# Side-chain swaps in a minibinder against a sterol-binding protein

The target was a sterol-binding protein from Pseudonocardiaceae.

Target sequence: MPESRHTGGVSGAPEPRELVAMLERTDAAGVAASNIDVDAIGRAMDPGKLGKEDLISLLRSLVRLAGAGAEVGLHRIAPKTFARLIADARTDQVQAIMAEPGVRAAVLDEVFRRMGDHLREDRTRDLHAVVHWRLTGGADDDGYDRYETVIKGGTCTVGRHRTEDPRVTITLAPADFLKLVSSNASAPVLFMTGKLKVRGDLAFAAGLISLFDLPRP

Starting binder sequence: MITFEEAKKLTYEEMIEAAKKLKDKKLRKLLIKFIRKNMKKGGGPDDENHKAAANALVQALNEYQ

Here is the predicted structure of the unmutated complex.
């Protein structure tokens, strides 16, 4: 049985801490010159083994570089890789992510975008429903990070601005939201423990998560 | 599989009996405790406490049956 064996993305990839340090010093031109591949970074990373300070430095650098026009946005990470990274993130790592506004925004934006991409078309073809999401602990302590998902004709449009009145408003902490979309927490448990609050159409809310086929690691 | 409209028609006692059918012991205990907490606050099928109990029952049974 002839086969070529690959030991995984270790060969030719810098060590995680070395990569973090390099990215801290690099600008957008340096990213292009080095052919940095954010999906390869994601594939090589085990967030369960990376220190939270290194993780935040990495994410901060990716946000900075993406904002400067480098092709290192989180959207470039493959679906299964992204799902694994979110599912494997430790509580202290999630707390650190949510404590830094730029990093928090980039991560939440990407999670919502991917959630919208995985709407089950077959279950929502005839549906028009608007969900308002309020994630606690927004940059303004009295406010929320607000997201709107508009489900219409089998597609889901995600945005930060209200465009329609909600059928349901869901309120929860960002850490609990990440656990929910990564299958590390269940909606009924979050609801029964008061961590996920629902205002509006409870019947619709009861089936909401099942409208999405979220990637598993 | 139970719908929310079907669950709303159950009394709290009927919800508890339905909850006992869950195989997951920890979820079953949490659900029964939640239903009883709402039952102590009272109300009929249109009350928010009754609707909350019904919603929790639906989510738990449909996800973990």
């Amino acid at each position: 049985m002839p086969e070529s064996r690959h030991t995984g993305g270790v060969s030719g990839a810098p060590e995680p801490r070395e990569l973090v340090a390099m990215l801290e010093r690099t600008d957008a031109a340096g990213v292009a010159a080095s052919n940095i591949d954010v999906d390869a970074i994601g594939r090589a990373m085990d967030p369960g083994k990376l220190g939270k300070e290194d993780l935040i430095s990495l994410l901060r650098s990716l946000v900075r570089l993406a904002g400067a026009g480098a092709e290192v946005g989180l959207h470039r990470i493959a679906p299964k890789t992204f799902a694994r990274l979110i599912a494997d993130a430790r509580t202290d790592q999630v707390q650190a992510i949510m404590a830094e506004p730029g990093v928090r925004a980039a991560v939440l934006d990407e999670v919502f975008r991917r959630m919208g991409d995985h709407l089950r078309e077959d279950r929502t073809r005839d549906l028009h429903a608007v969900v308002h999401w309020r994630l606690t602990g927004g940059a303004d302590d009295d406010g929320y990070d607000r997201y709107e998902t508009v489900i219409k004709g089998g597609t889901c449009t995600v945005g930060r601005h209200r465009t329609e009145d909600p059928r349901v408003t869901i309120t929860l902490a960002p850490a609990d939201f990440l656990k929910l979309v990564s299958s590390n927490a269940s909606a009924p448990v979050l609801f029964m423990t008061g961590k996920l609050k629902v205002r509006g159409d409870l019947a619709f809310a009861a089936g909401l998560i099942s409208l999405f086929d979220l990637p598993r690691p | 599989m139970i719908t929310f409209e079907e669950a709303k028609k159950l009394t709290y006692e009927e919800m508890i009996e339905a909850a006992k059918k869950l195989k997951d012991k920890k979820l079953r205990k949490l659900l029964i405790k939640f239903i009883r907490k709402n039952m102590k606050k009272g109300g009929g099928p249109d009350d928010e406490n009754h609707k909350a109990a019904a919603n929790a029952l639906v989510q738990a049974l449909n996800e973990y049956q």

All structures were predicted, and each outcome came from comparing computed interfaces, not from measurement.

## Helices 3 and 4 against target Phe191 and Met192

The first design carried A56Y+E63F, and the modelled interface deteriorated sharply relative to the starting binder, which remained the baseline. On binder helix 4, Ala56 had rested against target Phe191 and Met192, while Glu63 had only grazed target Ser186, Ala187 and Pro188. The variant could not be placed reliably on the target. A tyrosine may have been too large for the space around the alanine methyl group, but the effects of the two swaps could not be separated.

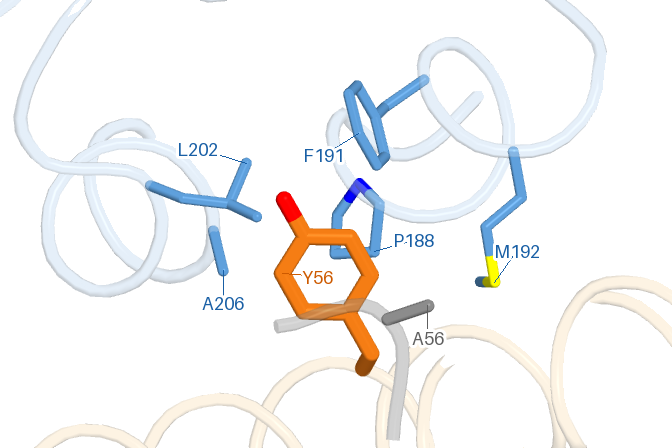
The A56Y swap, with the old side chain in gray, the new one in orange and target Pro188, Phe191, Met192, Leu202 and Ala206 in blue. The close-ups each come from a single predicted structure, whose polar contacts are dashed; only those that persist from model to model count as bonds in the text.

L27S+F34W, on binder helix 3, was strongly disfavored by the calculation. Leu27 had made slight contact with target Val189 and Met192, and Phe34 had lain against target Phe191 and Met192. No dependable binding arrangement emerged after the swaps. Serine removes nonpolar surface and tryptophan needs more room than phenylalanine, so either could have disturbed the fit against this hydrophobic target helix.

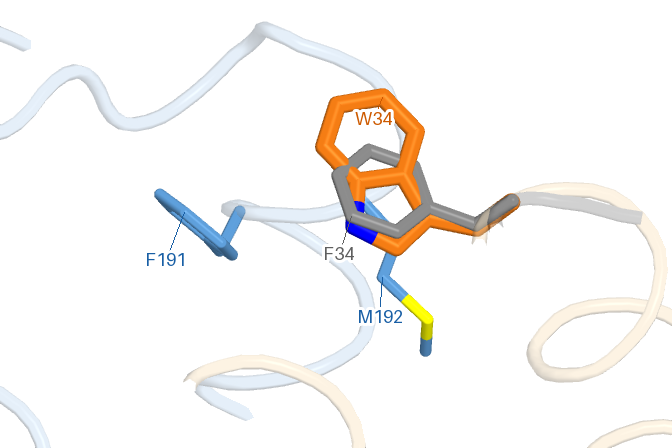
F34W, overlaid on the earlier design's pose, beside target Phe191 and Met192.

With the single swap N55E, the modelled interface deteriorated severely. Asn55, on binder helix 4, had leaned on the ring of target Phe191, whereas the glutamate variant had no well-defined position on the target. A likely reason was the cost of holding a negative charge, partly stripped of water, against a nonpolar surface.

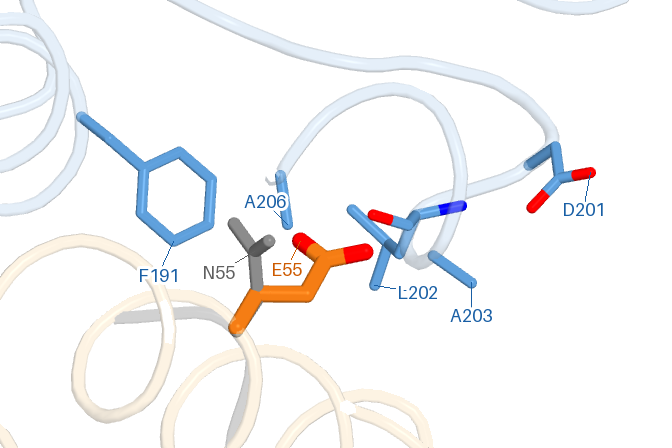
N55E, overlaid on the earlier design's pose, with target Phe191, Asp201, Leu202, Ala203 and Ala206.

## Helices 1 and 4 near target Leu202 and Ala206

F4Y left the modelled interface essentially unchanged and was not kept. Phe4, on binder helix 1, had covered target Leu202 and Ala203, and tyrosine retained only Ala203. Elsewhere, binder Asn55 gained a hydrogen bond to the backbone of target Leu202, and binder Glu63 settled against target Pro188. These gains may have offset the loss, leaving no net benefit from the added hydroxyl group.

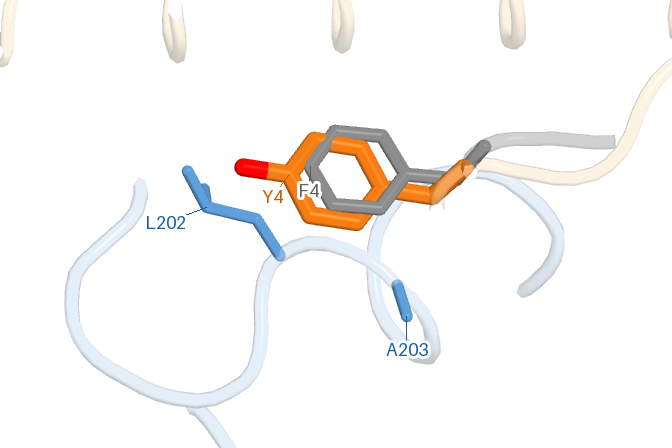
F4Y next to target Leu202 and Ala203.

Q59L was favored by the calculation, and this design became the baseline. Gln59, on binder helix 4, had touched target Pro188 and Ala206. Leucine kept those partners and also reached Phe191 and Leu202, bridging the two helical stretches of the target site. All of these side chains are nonpolar, which probably made a hydrocarbon a better match than an amide.

The surrounding contacts shifted too. Binder Leu27 and Ala60 now met target Pro188, and binder Val58 met target Ala203. In exchange, binder Phe4, Leu30 and Phe34 lost their respective contacts with target Ala203, Thr193 and Phe191.

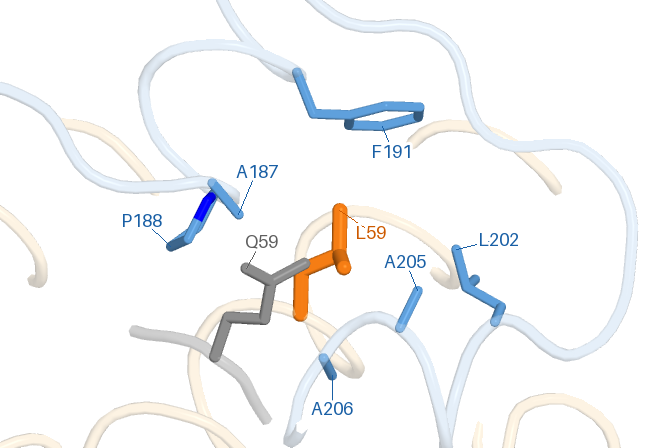
Q59L among target Ala187, Pro188, Phe191, Leu202, Ala205 and Ala206.

## Around the target helix bearing Met192

The next design introduced L31A, and the modelled interface deteriorated markedly. Position 31, on binder helix 3, touched target Met192 as either leucine or alanine. Binder Phe4 regained target Ala203 and binder Phe34 regained target Phe191, but on helix 4, Val58, Leu59 and Ala60 lost target Ala203, Leu202 and Pro188, respectively. The shorter side chain may have changed how the binder sat, although these contacts did not by themselves explain so large a decline.

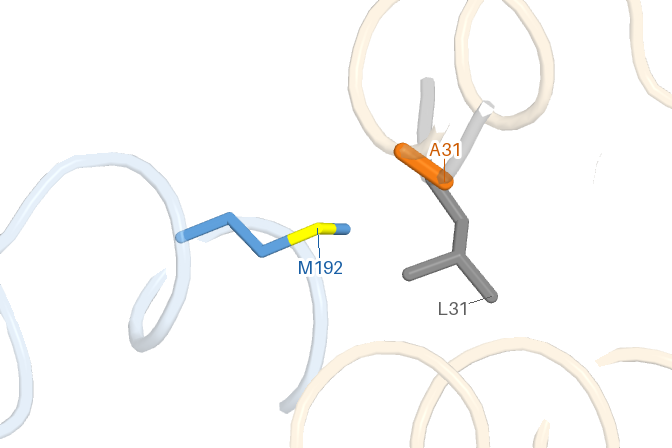
L31A beside target Met192.

The calculation disfavored L30I+L59F. On binder helix 3, isoleucine preserved the contacts of Leu30 with target Val189 and Met192. On helix 4, Phe59 kept every partner of Leu59 and added target Ala187, Leu196, Val198 and Ala205. A wider footprint therefore did not guarantee a better result. The ring may have crowded the site, or the β-branched isoleucine may have suited its helix less well, but neither swap was examined alone.

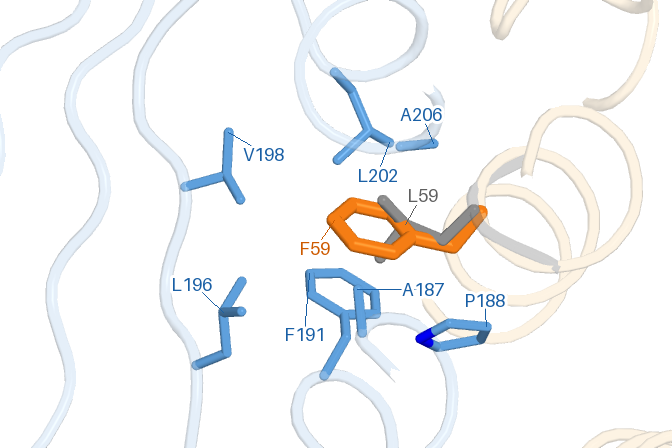
L59F with target Ala187, Pro188, Phe191, Leu196, Val198, Leu202 and Ala206.

L30W was heavily disfavored, leaving the Q59L design as the baseline. Binder Leu30 had fitted against target Val189 and Met192, and with tryptophan there the prediction gave no trustworthy complex. The large, rigid indole probably could not be accommodated where an aliphatic side chain had met the target helix.

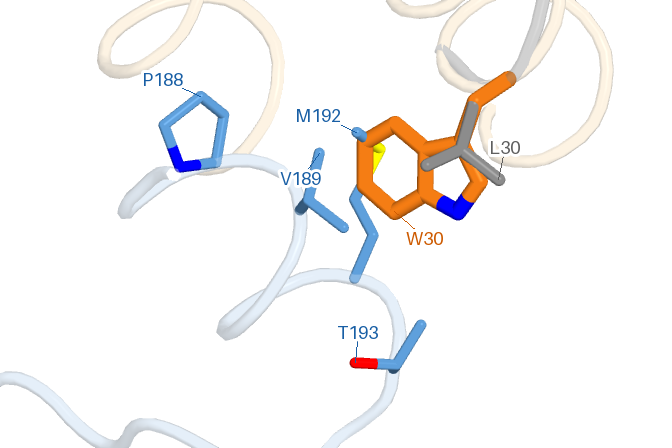
L30W, overlaid on the earlier design's pose, facing target Pro188, Val189, Met192 and Thr193.

With L31A+Y64E, the modelled interface improved, and both swaps joined Q59L in the baseline. Binder Ala31 still touched target Met192. Tyr64, at the end of binder helix 4, had contacted target Ser186 and Pro188 in the starting design but had no stable target partner once Q59L was present, and Glu64 had none either. The contacts elsewhere shifted as they had with L31A alone, except that binder Leu30 also regained target Thr193.

Because L31A alone had been strongly disfavored against the same baseline, the reversal was attributable to Y64E, at least in the presence of Ala31. The contacts offered little explanation. Glutamate may have suited a position away from the target better than an aromatic ring did. Whether Ala31 contributed anything remained unknown, since Y64E was not tried by itself.

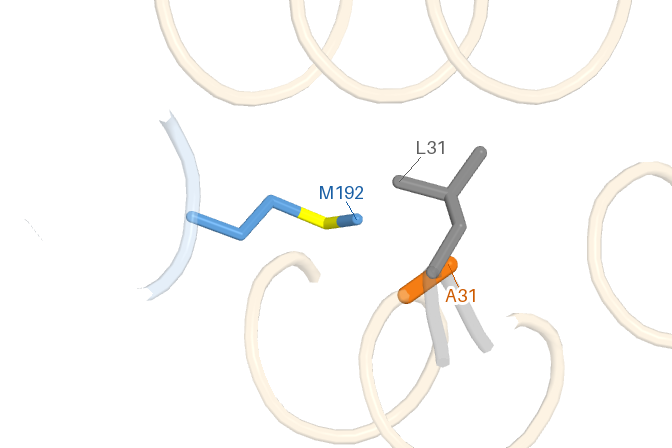
The L31A swap of the paired design, shown with target Met192.

## Helix 4 beside target Leu202

K51T was disfavored by the calculation and was dropped. Both lysine and threonine at this position on binder helix 4 only brushed target Leu202. The losses lay farther away: binder Phe4 parted from target Leu202, and binder Glu63 lost a hydrogen bond that it made to target Ser186 in the baseline. This suggested an indirect effect, perhaps related to the lower helix propensity of threonine.

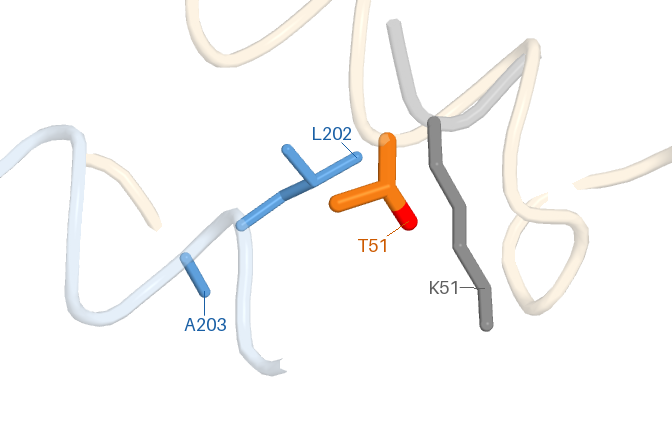
K51T near target Leu202 and Ala203.

N55F improved the modelled interface greatly and was carried into the baseline. Binder Asn55 had contacted only target Phe191. Phenylalanine kept that contact and extended to Val198, on a target strand, and to Leu202, Ala205 and Ala206, on a target helix. The ring appeared to fill a hydrophobic hollow that the small amide had left largely vacant. That reading also fitted N55E, in which a charge at the same position had been strongly disfavored.

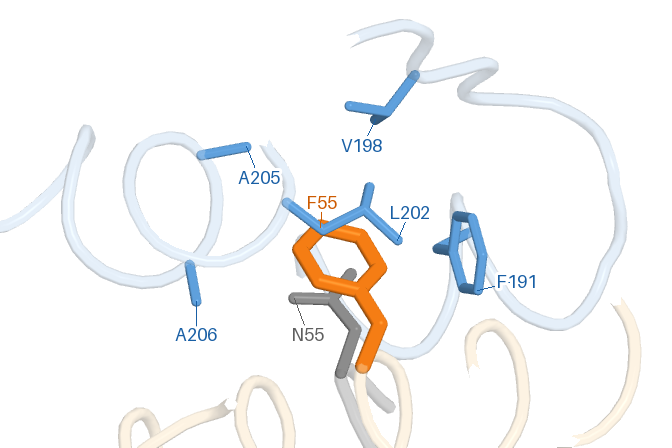
N55F among target Phe191, Val198, Leu202, Ala205 and Ala206.

## The rim of the interface

The calculation was indifferent to E5L, and the baseline stood. Glu5, on binder helix 1, had made only marginal contact with target Ala203, and leucine found no consistent partner. The added hydrophobic side chain presumably lay too far from the target surface to be useful.

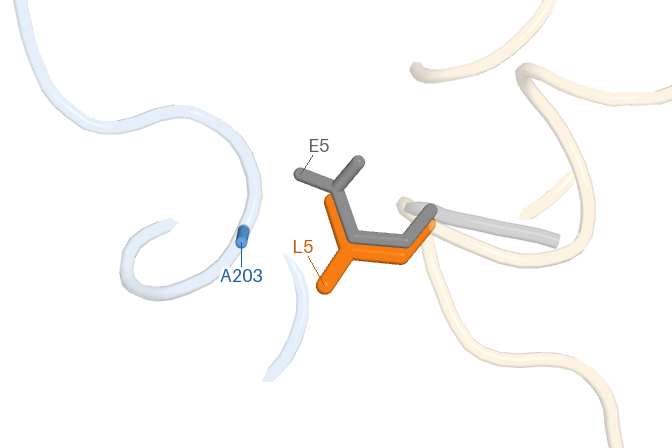
E5L and target Ala203.

N62D+E63R made no appreciable difference to the modelled interface and was not adopted. Near the end of binder helix 4, Asp62 skimmed target Ala206 just as Asn62 had. Arg63 still lay against target Pro188 and the loop residue Ser186, but lacked the hydrogen bond that Glu63 had made to the serine. Neither that bond nor the negative charge at position 63 seemed essential, although the swaps could have compensated for each other.

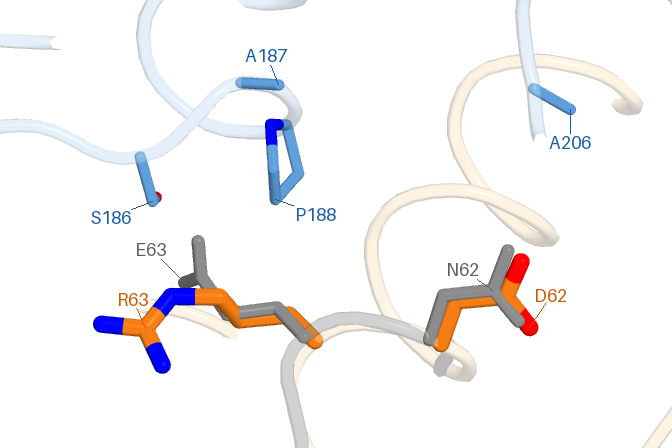
N62D+E63R with target Ser186, Ala187, Pro188 and Ala206.

The design with D24N+K51R came out about level with the baseline, which was retained. Position 24, in a binder loop, had no lasting contact with the target before or after the swap. Arg51 rested against target Leu202 more fully than lysine had, but this peripheral contact apparently added little.

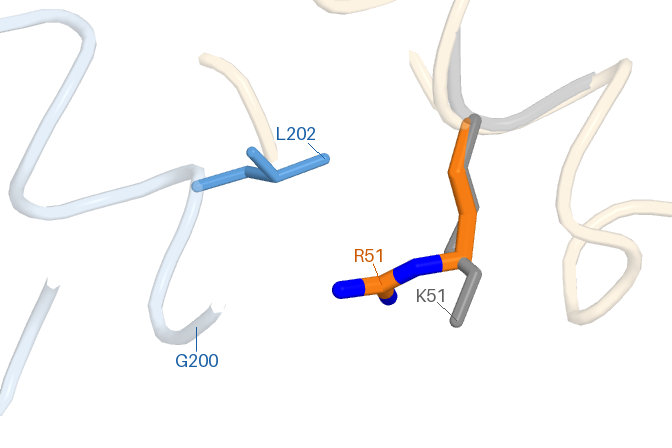
K51R beside target Gly200 and Leu202.

## The patch formed by target Phe191 and Met192

With F34H+A56T, the modelled interface deteriorated, and neither swap was kept. His34, on binder helix 3, maintained the contacts of phenylalanine with target Phe191 and Met192. Thr56, on helix 4, kept Met192 but lost Phe191, and binder Ala31 no longer reached Met192. Both swaps brought polar groups to a nonpolar patch, and threonine also added bulk, so either or both may have been responsible.

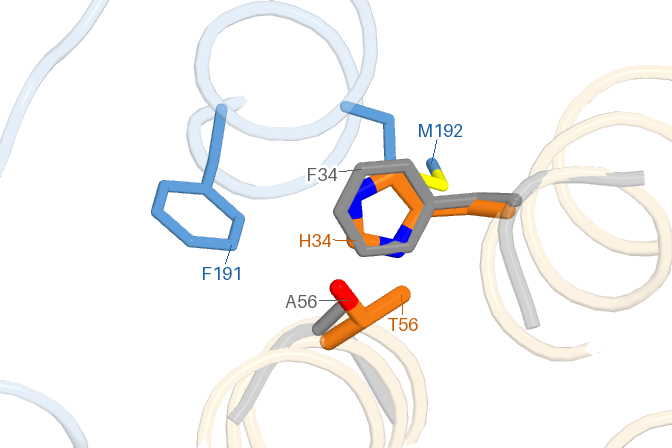
F34H+A56T against target Phe191 and Met192.

## The interface as a whole

The best design overall carried L31A+N55F+Q59L+Y64E. The calculation strongly favored it over the starting binder, and its interface was predicted with confidence.

Final binder sequence: MITFEEAKKLTYEEMIEAAKKLKDKKLRKLAIKFIRKNMKKGGGPDDENHKAAAFALVLALNEEQ

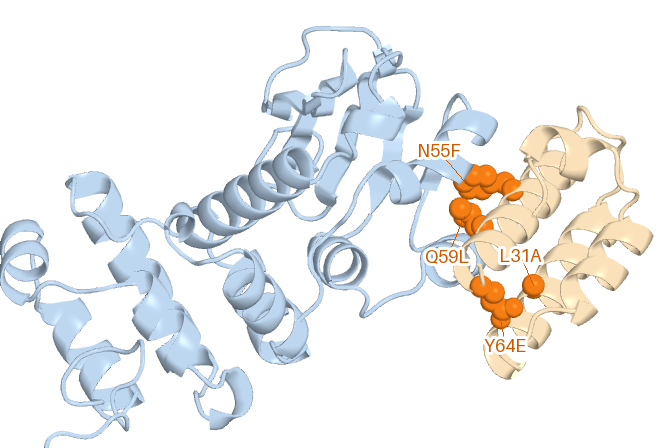
The whole final complex, with the target in pale blue, the binder in pale orange and the side chains that differ from the start as orange spheres.

The predictions favored a nonpolar binder face over the target surface formed by Pro188, Phe191, Met192, Val198, Leu202 and Ala206. The clearest gains came from replacing amides on binder helix 4, with phenylalanine at position 55 reaching toward target Val198 and leucine at position 59 spanning target Pro188, Phe191 and Ala206. Around them, binder Leu30, Ala31, Phe34 and the small Ala56 met target Met192, binder Leu27 and Ala60 met target Pro188, and binder Phe4 covered target Leu202 and Ala203. At the rim, binder Glu63 hydrogen-bonded to target Ser186, though a design with arginine there fared similarly.

The calculation disfavored glutamate at binder position 55, tryptophan at 30 and threonine at 51, and it accepted alanine at 31 only alongside glutamate at 64. Paired swaps suggested, less firmly, avoiding larger side chains at 34, 56 and 59 and polar ones at 27, 34 and 56. Overall, the predictions favored hydrophobic side chains sized to the available space at the center of the site, and showed no gain from the swaps that added hydrophobicity or contact at its edge.